Fitting a nanobody to the helical face of a ferritin-like protein

A phenylalanine on one of the target's helices is the landmark of this site, with leucines and an aromatic ring from the starting nanobody's loops gathered on and around it. The target is a ferritin-like domain-containing protein, possibly just one domain of it. All structures and effects described here come from computational prediction, and none has been measured.

Target: MSNKNEIIKSLQFLVTNLSQAADLHAMQSRIFASQGFSKLAEKYKEHAAEEREFVVKFMDRILDLGGELKLESKEGDKVYKDAVEFIKADFEVSKNGLCEVATFVENAKADYIRMIC

Starting nanobody: QVKLEESGGGSVQAGGSLRLSCAASGHISSLNLMGWFRQVPGKEREGVARIFKGRSFKWYADSVRDRFTISQDNAKNTVYLQMNSLKLEDTAIYYCTLLILDAGGSLTIEEVWGQGTQVTVSS

Structure prediction before any mutation:
């Protein structure tokens, strides 16, 4: 039998972390756009929107389970100027996302992304 | 259909190290949370560490922070728990857990537990 309280804690953990990830990805999207990586910028704009949609679903599920929503602080993640450095740093967090955007990366470092996909 | 296989438990002297592994098999959505719980006989299960495999967000119980490290091998759907500086109070049955999230419509949640592996720390 599922432990309702532990499911609520897990969902809150995701709400807290994905909310910041969405903000990070929105920021990275604007940085990439300013650098001329328009396809990469669009992909991370879509990532941020998707993450925010998941956050809403997680919050609704917490409430359905009788839990309370919490606004938690979290130390901010680093924002990167270099596209490949960001993708490498984000790799352990969103490998599937990296593979999904591999076709939008048009620079000489695309081989690294292809290798891990 | 999803199954979890734990390994790496055993006996060790206080101050020693063990590494637990948990491999997941079956169809698993990209949104999932893997982790470890432990249970001392006669007490409730308590969370030890969690990782959100899609994003590598990591959580640790205060009692194990700085001594335990959770990590993942995305290619193999496997998570590891490196347990260093083990103490007598770390003696417990350790369970791998997987929370599978499907957000295609209303959020659905599937919770999977491993069979557990004994960790015994002696002085």
């Amino acid at each position: 039998m599922s432990n309702k309280n532990e499911i609520i804690k897990s969902l809150q953990f995701l709400v807290t972390n994905l909310s910041q990830a969405a903000d990070l990805h929105a920021m990275q999207s604007r940085i990439f756009a300013s650098q001329g990586f328009s396809k990469l910028a669009e992909k991370y704009k879509e990532h941020a929107a998707e993450e925010r949609e998941f956050v809403v679903k997680f919050m609704d599920r917490i409430l359905d389970l009788g839990g309370e929503l919490k606004l938690e602080s979290k130390e901010g993640d680093k924002v990167y100027k270099d596209a490949v450095e960001f993708i490498k740093a984000d790799f352990e967090v969103s490998k599937n996302g990296l593979c999904e955007v591999a076709t939008f990366v048009e620079n000489a470092k695309a081989d690294y992304i292809r290798m891990i996909c | 259909q999803v199954k979890l296989e734990e390994s790496g438990g055993g006996s060790v002297q206080a101050g020693g190290s063990l590494r637990l592994s948990c491999a997941a098999s079956g169809h698993i959505s990209s949104l999932n949370l893997m982790g470890w719980f432990r249970q001392v006989p006669g007490k409730e299960r308590e969370g030890v560490a969690r990782i959100f495999k899609g994003r590598s967000f990591k959580w640790y119980a205060d009692s194990v922070r700085d001594r335990f490290t959770i990590s993942q091998d995305n290619a193999k759907n496997t998570v590891y728990l490196q347990m260093n500086s083990l103490k007598l109070e770390d003696t417990a049955i350790y369970y791998c857990t997987l929370l599978i999230l499907d957000a295609g419509g209303s959020l659905t949640i599937e919770e999977v537990w491993g069979q557990g592996t004994q960790v015994t720390v002696s002085s």

Residues are numbered sequentially along each chain, without an antibody numbering scheme. The landmark is target F13, which shares a helix with S10, L14 and L18 and meets the binder's CDR1 and CDR2. Another helical stretch presents target F54, K57, F58 and R61, mainly to CDR3. Every edit is in the binder, and each mutant is built on and compared with the incumbent, the best design so far.

The first mutant changes L to I at position 33, in CDR1, where the leucine rests against target S10 and F13. Predicted affinity is about the same. Isoleucine keeps those contacts and reaches target L14, so either shape seems to fit. The starting design remains the incumbent.

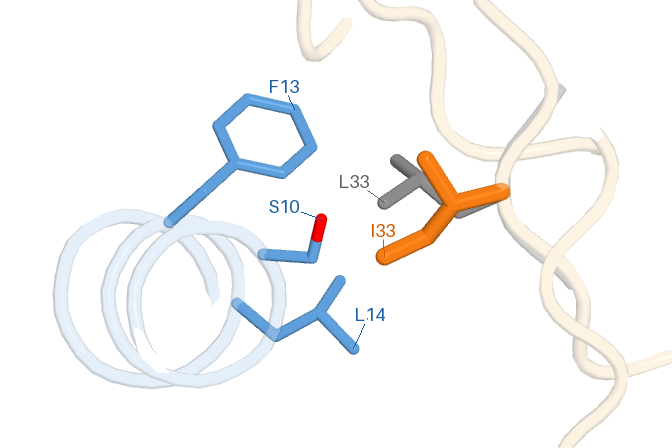
L to I at position 33 beside target S10, F13 and L14, with the old side chain gray, the new one orange and target residues blue. Only one of the repeated predictions is pictured each time, with dashes for its possible hydrogen bonds; only those that persist from model to model count as bonds in the text.

Next, L to W at position 33 comes with G to S at position 105, a CDR3 glycine whose backbone hydrogen-bonds to target K57. This mutant is predicted to bind more weakly and is dropped. It has no reliable modelled placement. Tryptophan may be too bulky beside target F13, though the serine could contribute.

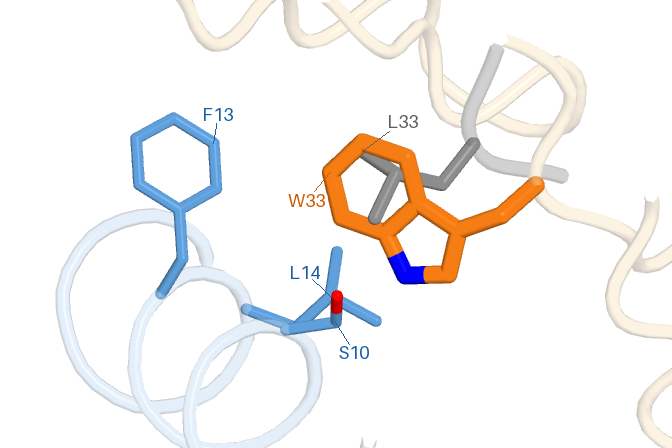
L to W at position 33, with target S10, F13 and L14.

L to I at position 33 returns alongside R to T at position 55, in CDR2, where the arginine forms a salt bridge with target E51. Predicted affinity holds level, and the incumbent stays. Threonine only grazes target L14 and L18, while binder L31 and F52 pick up aromatic contacts. The salt bridge may be dispensable, or those gains may offset its loss.

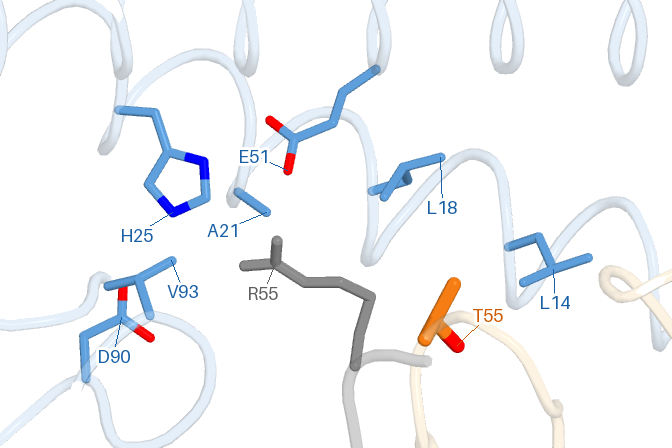
R to T at position 55, with target L14, L18 and E51.

Another mutant combines F to Q at position 52, whose CDR2 ring lies against target L14 and L18, with R to N at position 55, the partner of target E51. Predicted affinity is far lower, and no dependable bound arrangement emerges. Since a small polar residue was just tolerated at 55, suspicion falls on putting a polar amide against the target's leucines at 52. Neither edit is kept.

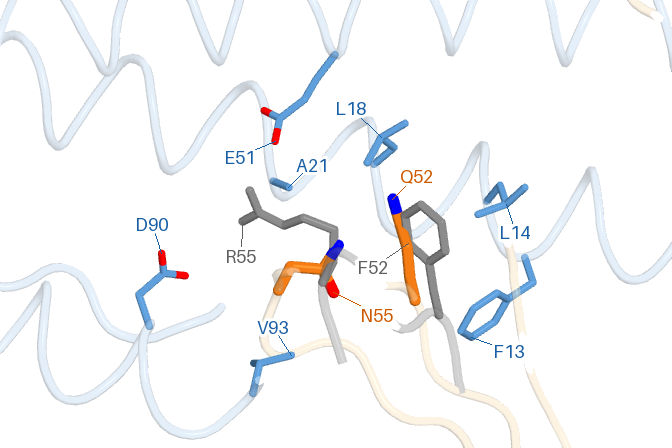
R to N at position 55 and F to Q at position 52, with target L14, L18 and E51.

G to R at position 54, a CDR2 site without steady contact, is paired with L to Y at position 99, a CDR3 leucine that brushes target S10. The prediction is essentially unchanged, so the incumbent stands. Arginine forms a salt bridge with target E50 and leans on target F54, while tyrosine hydrogen-bonds to target N3 and meets I7. These additions may only repay the cost of ordering the side chains and stripping away their water.

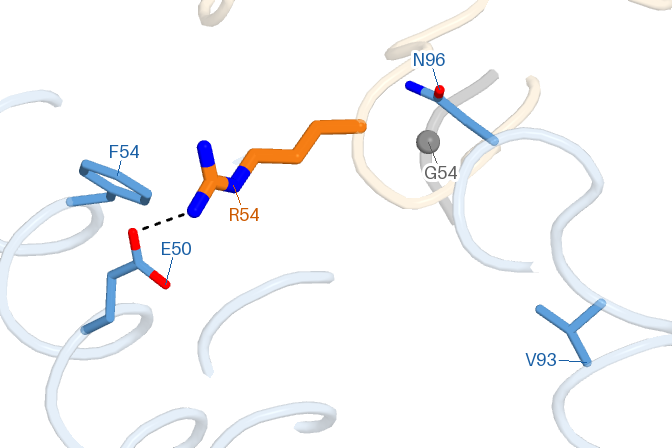
G to R at position 54, with target E50, F54 and V93.

The same glycine is then edited alone, G to E at position 54. This mutant is predicted to bind more tightly and becomes the incumbent. Glutamate makes only glancing contact with target E92 and V93, and binder L31 gains target F58. That hardly explains the result, although replacing a flexible glycine might steady the loop.

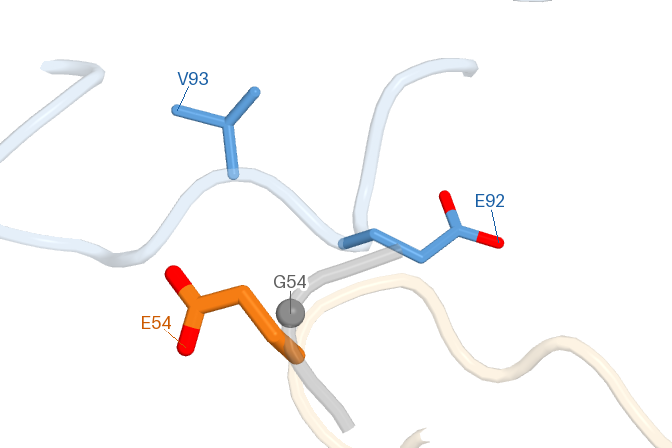
G to E at position 54, with target E92 and V93.

Now come R to K at position 50 and R to K at position 55, both in CDR2. The former arginine has a salt bridge to target E6 and a hydrogen bond to S10, and the latter pairs with target E51. Predicted affinity is higher, and both edits join the incumbent. Binder K50 keeps only the hydrogen bond, while K55 lies along target L18 and pairs with both E51 and E92. Binder L31 loses target F58 again. Lysine's slimmer tip may fit better, but the credit cannot be divided here.

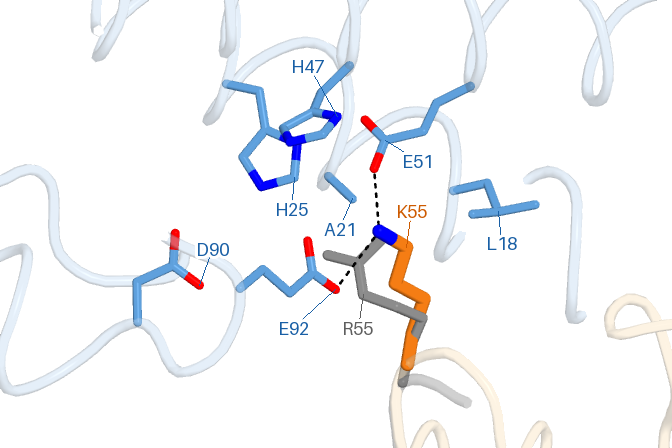
R to K at position 55, with target L18, E51 and E92.

F to L at position 52 replaces the ring that now sits on target L14. The mutant is predicted to bind more weakly, so phenylalanine stays. Leucine touches both target L14 and L18, while binder I109 loses target R61 and other contacts rearrange. Hydrophobicity alone is apparently insufficient, and the broad, flat ring may fill this space better.

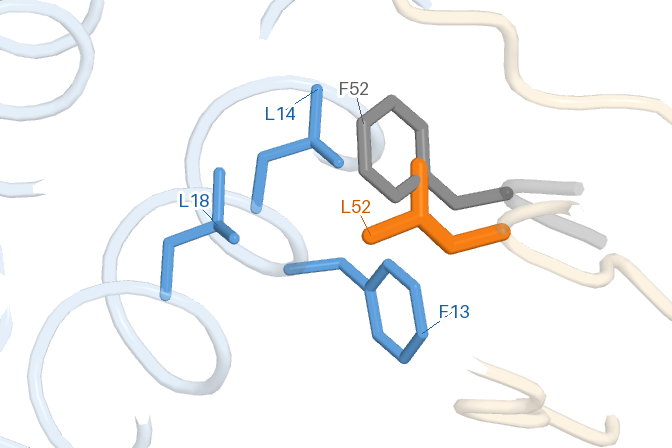
F to L at position 52, with target F13, L14 and L18.

G to E at position 105 alters the residue whose backbone bonds to target K57. Predicted affinity hardly moves, and the edit is left behind. Glutamate finds no lasting partner despite the nearby lysine, and binder I109 loses target L11. The backbone bond seems to matter little.

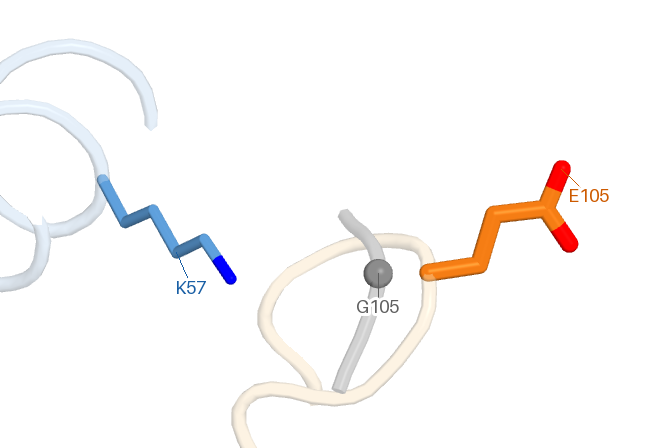
G to E at position 105, with target K57.

K to R at position 50, the hydrogen-bond partner of target S10, is combined with K to T at position 58, a CDR2 residue just touching target F13. Predicted affinity is lower, and the incumbent stays. Arginine restores the salt bridge to target E6, threonine remains marginal, and binder I109 loses target R61. Either edit could be responsible, but recovering the salt bridge does not rescue the pair.

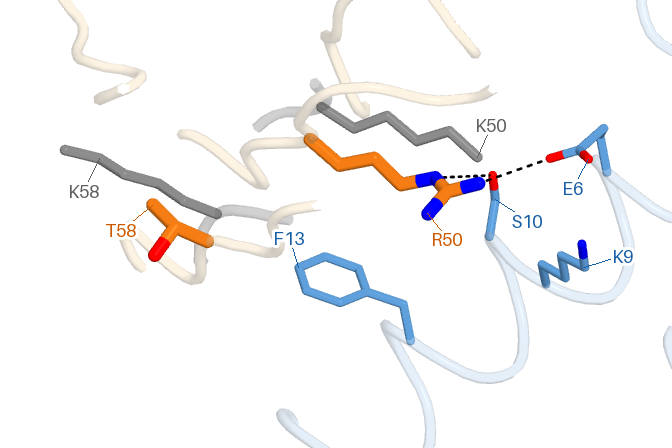
K to R at position 50 and K to T at position 58, with target E6, S10 and F13.

The next mutant has F to W at position 57 and I to R at position 109. The CDR2 phenylalanine covers target F13, N17 and L18, and the CDR3 isoleucine meets target L11 and R61. Predicted affinity is much lower, with no trustworthy pose to inspect. Tryptophan could crowd the helix, and arginine would put a positive charge beside a leucine and another arginine. Both edits are discarded.

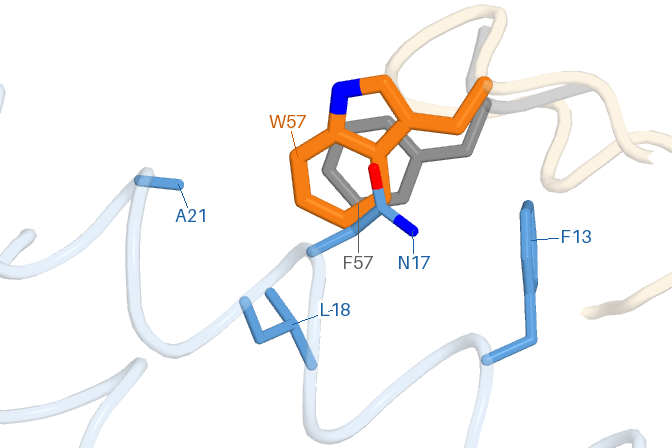
F to W at position 57, with target F13, N17, L18 and A21.

F to T at position 52, over target L14, accompanies E to D at position 111, a CDR3 residue hydrogen-bonded to target S2. The pair is predicted to bind more weakly and is set aside. Threonine only skims target F13 and L14. The shorter aspartate switches to target N3, and binder W113 loses target M1 and S2. Thinner packing in either region could account for the result.

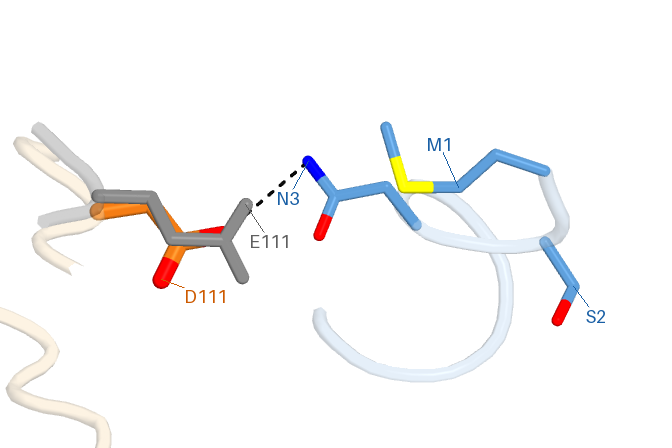
E to D at position 111, with target M1, S2 and N3.

L to I at position 33 and K to R at position 50 together change residues that touch target S10, with the leucine also on F13. Predicted affinity is lower, so neither is adopted. Isoleucine adds target L14 and arginine gains E6 and F13, but binder A103 and G105 lose their backbone bonds to target K57. Isoleucine was neutral earlier, and both mutants restoring R50 fare worse, which suggests that lysine suits this position better.

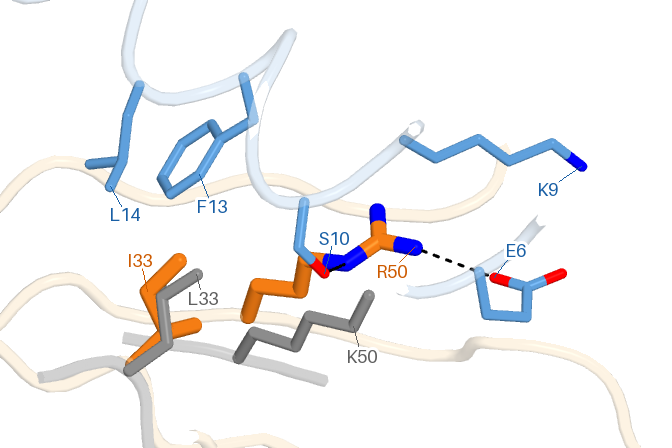
L to I at position 33 and K to R at position 50, with target E6, S10, F13 and L14.

L to N at position 31, a CDR1 leucine against target F54, is tried with F to T at position 52, the ring on target L14. The incumbent stays, as this mutant is predicted to bind more weakly. Asparagine scarcely reaches target F54, threonine meets F13, and binder K55 trades target E51 for D90. Binder K55 and F57 both lose target L18. Small polar side chains probably cover these hydrophobic patches poorly.

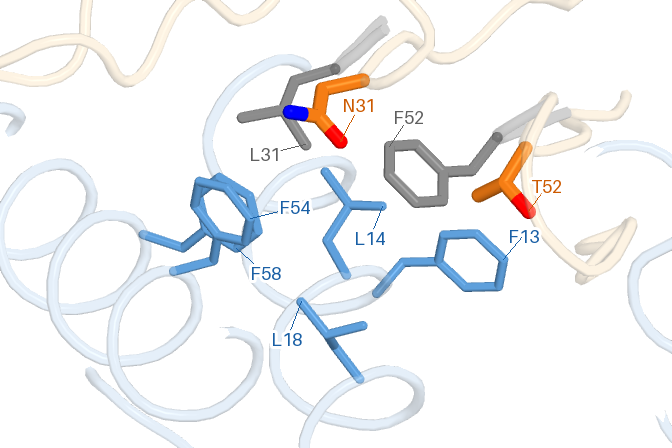
F to T at position 52 and L to N at position 31, with target F13, L14 and F54.

L to I at position 33, against target S10 and F13, is now paired with G to S at position 104, in CDR3 at the fringe of target K57. Predicted affinity is comparable, and neither edit is carried forward. Isoleucine again adds target L14, serine stays peripheral, and binder L101 loses target F58. Both positions seem to tolerate modest changes.

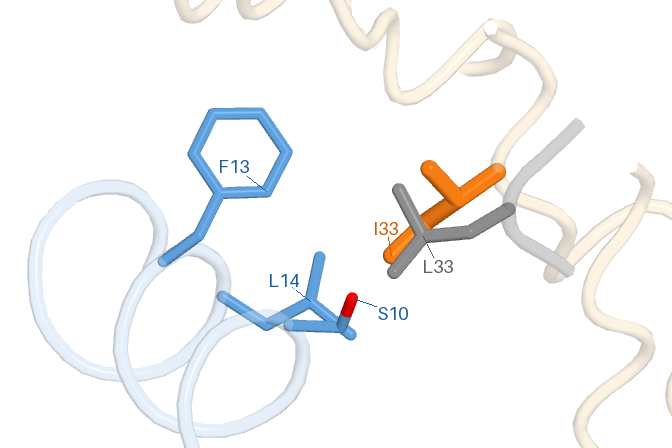
L to I at position 33, with target S10, F13 and L14.

Then come L to Y at position 31, against target F54, and F to L at position 57, across target F13, N17 and L18. Predicted affinity is lower, and the pair is rejected. Tyrosine spreads over target F54, K57 and F58, and leucine keeps the ring's partners, but the nanobody shifts. Binder L33 loses target F13, and binder E54 ends up near the like-charged target E50. That displacement plausibly outweighs the added packing.

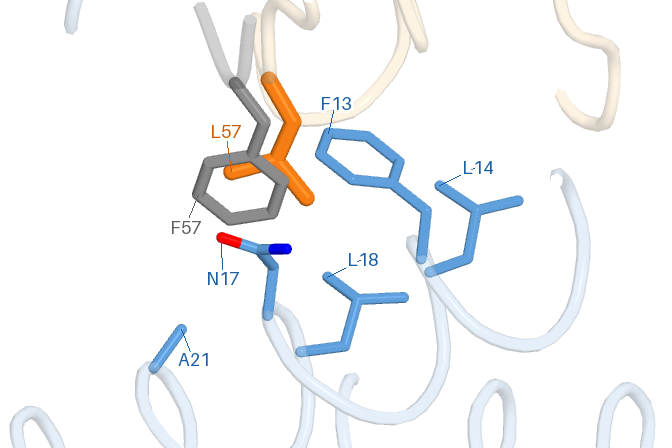
F to L at position 57, with target F13, N17 and L18.

G to D at position 105 again edits the backbone partner of target K57. There is no appreciable change in predicted affinity, so glycine remains. Aspartate only brushes the lysine. As with glutamate, a nearby opposite charge yields no salt bridge, perhaps because the spot is exposed to water.

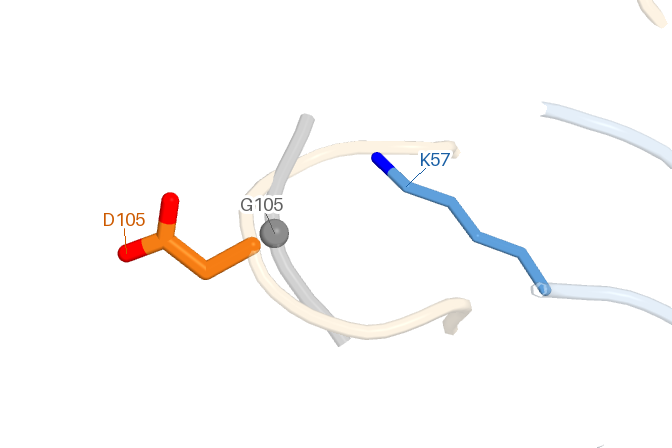
G to D at position 105, with target K57.

W to Y at position 59, a CDR2 ring against target F13, comes with G to A at position 104, at the edge of target K57. Predicted binding is much as before, and the incumbent is retained. Tyrosine keeps the contact with target F13 and alanine adds little, suggesting that a smaller aromatic ring suffices at 59.

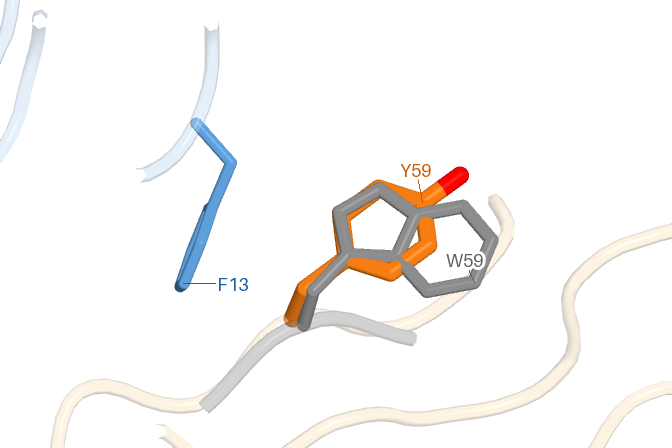
W to Y at position 59, with target F13.

K to T at position 53, a CDR2 residue with no stable contact, is combined with A to V at position 103, in CDR3. The alanine touches target F54 and bonds through its backbone to target K57. This mutant is predicted to bind more tightly and becomes the incumbent. Valine keeps that bond and fits against target F54, K57 and F58, while threonine still has no steady partner. Binder L107 gains a backbone bond to target R61 as I109 loses that residue. Valine's fuller packing is the likelier cause, though it is not tested alone.

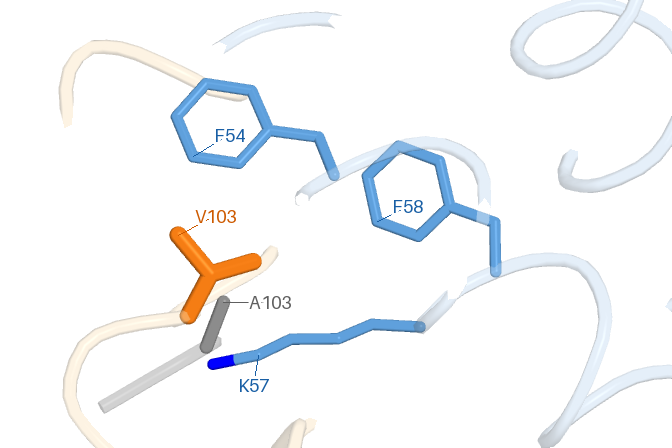
A to V at position 103, with target F54, K57 and F58.

That mutant is the best design overall: QVKLEESGGGSVQAGGSLRLSCAASGHISSLNLMGWFRQVPGKEREGVAKIFTEKSFKWYADSVRDRFTISQDNAKNTVYLQMNSLKLEDTAIYYCTLLILDVGGSLTIEEVWGQGTQVTVSS

It carries R to K at positions 50 and 55, K to T at position 53, G to E at position 54 and A to V at position 103. Its predicted affinity is far higher than the starting design's, with moderate confidence in the modelled interface. In this complex, binder E54 hydrogen-bonds to target S94.

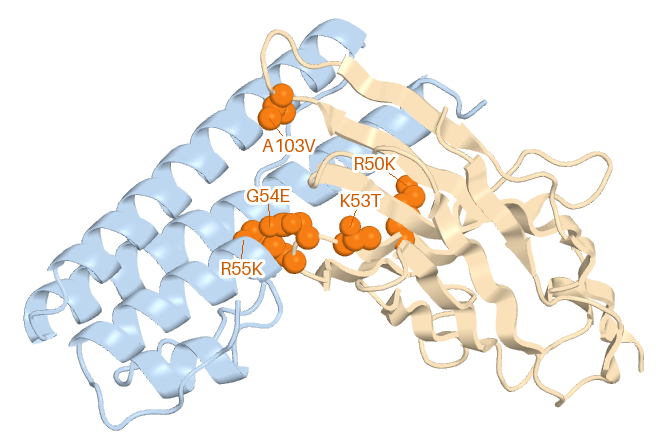
The final complex, with the target pale blue, the binder pale orange and the side chains that differ from the start as orange spheres.

The predictions favor a binder that covers both hydrophobic patches with well-fitting side chains. Over target F13, L14 and L18, that means phenylalanine at binder position 52, leucine or isoleucine at 33, and an aromatic ring at 59. Around target F54 and F58, the best design uses binder L31, L101, V103 and L107, with I109 reaching target L11. Binder F57, I109 and E111 look worth keeping, though each was changed only alongside another edit.

Among the polar positions, the predictions favor glutamate at binder 54 and the lysine pair at 50 and 55, facing target S10 and E51. Binder positions 104 and 105 offer little. They argue against smaller or polar replacements at 52 and, less certainly, against tryptophan at 33 or 57 and arginine at 109. An added salt bridge is not enough reason to expect tighter binding to this target.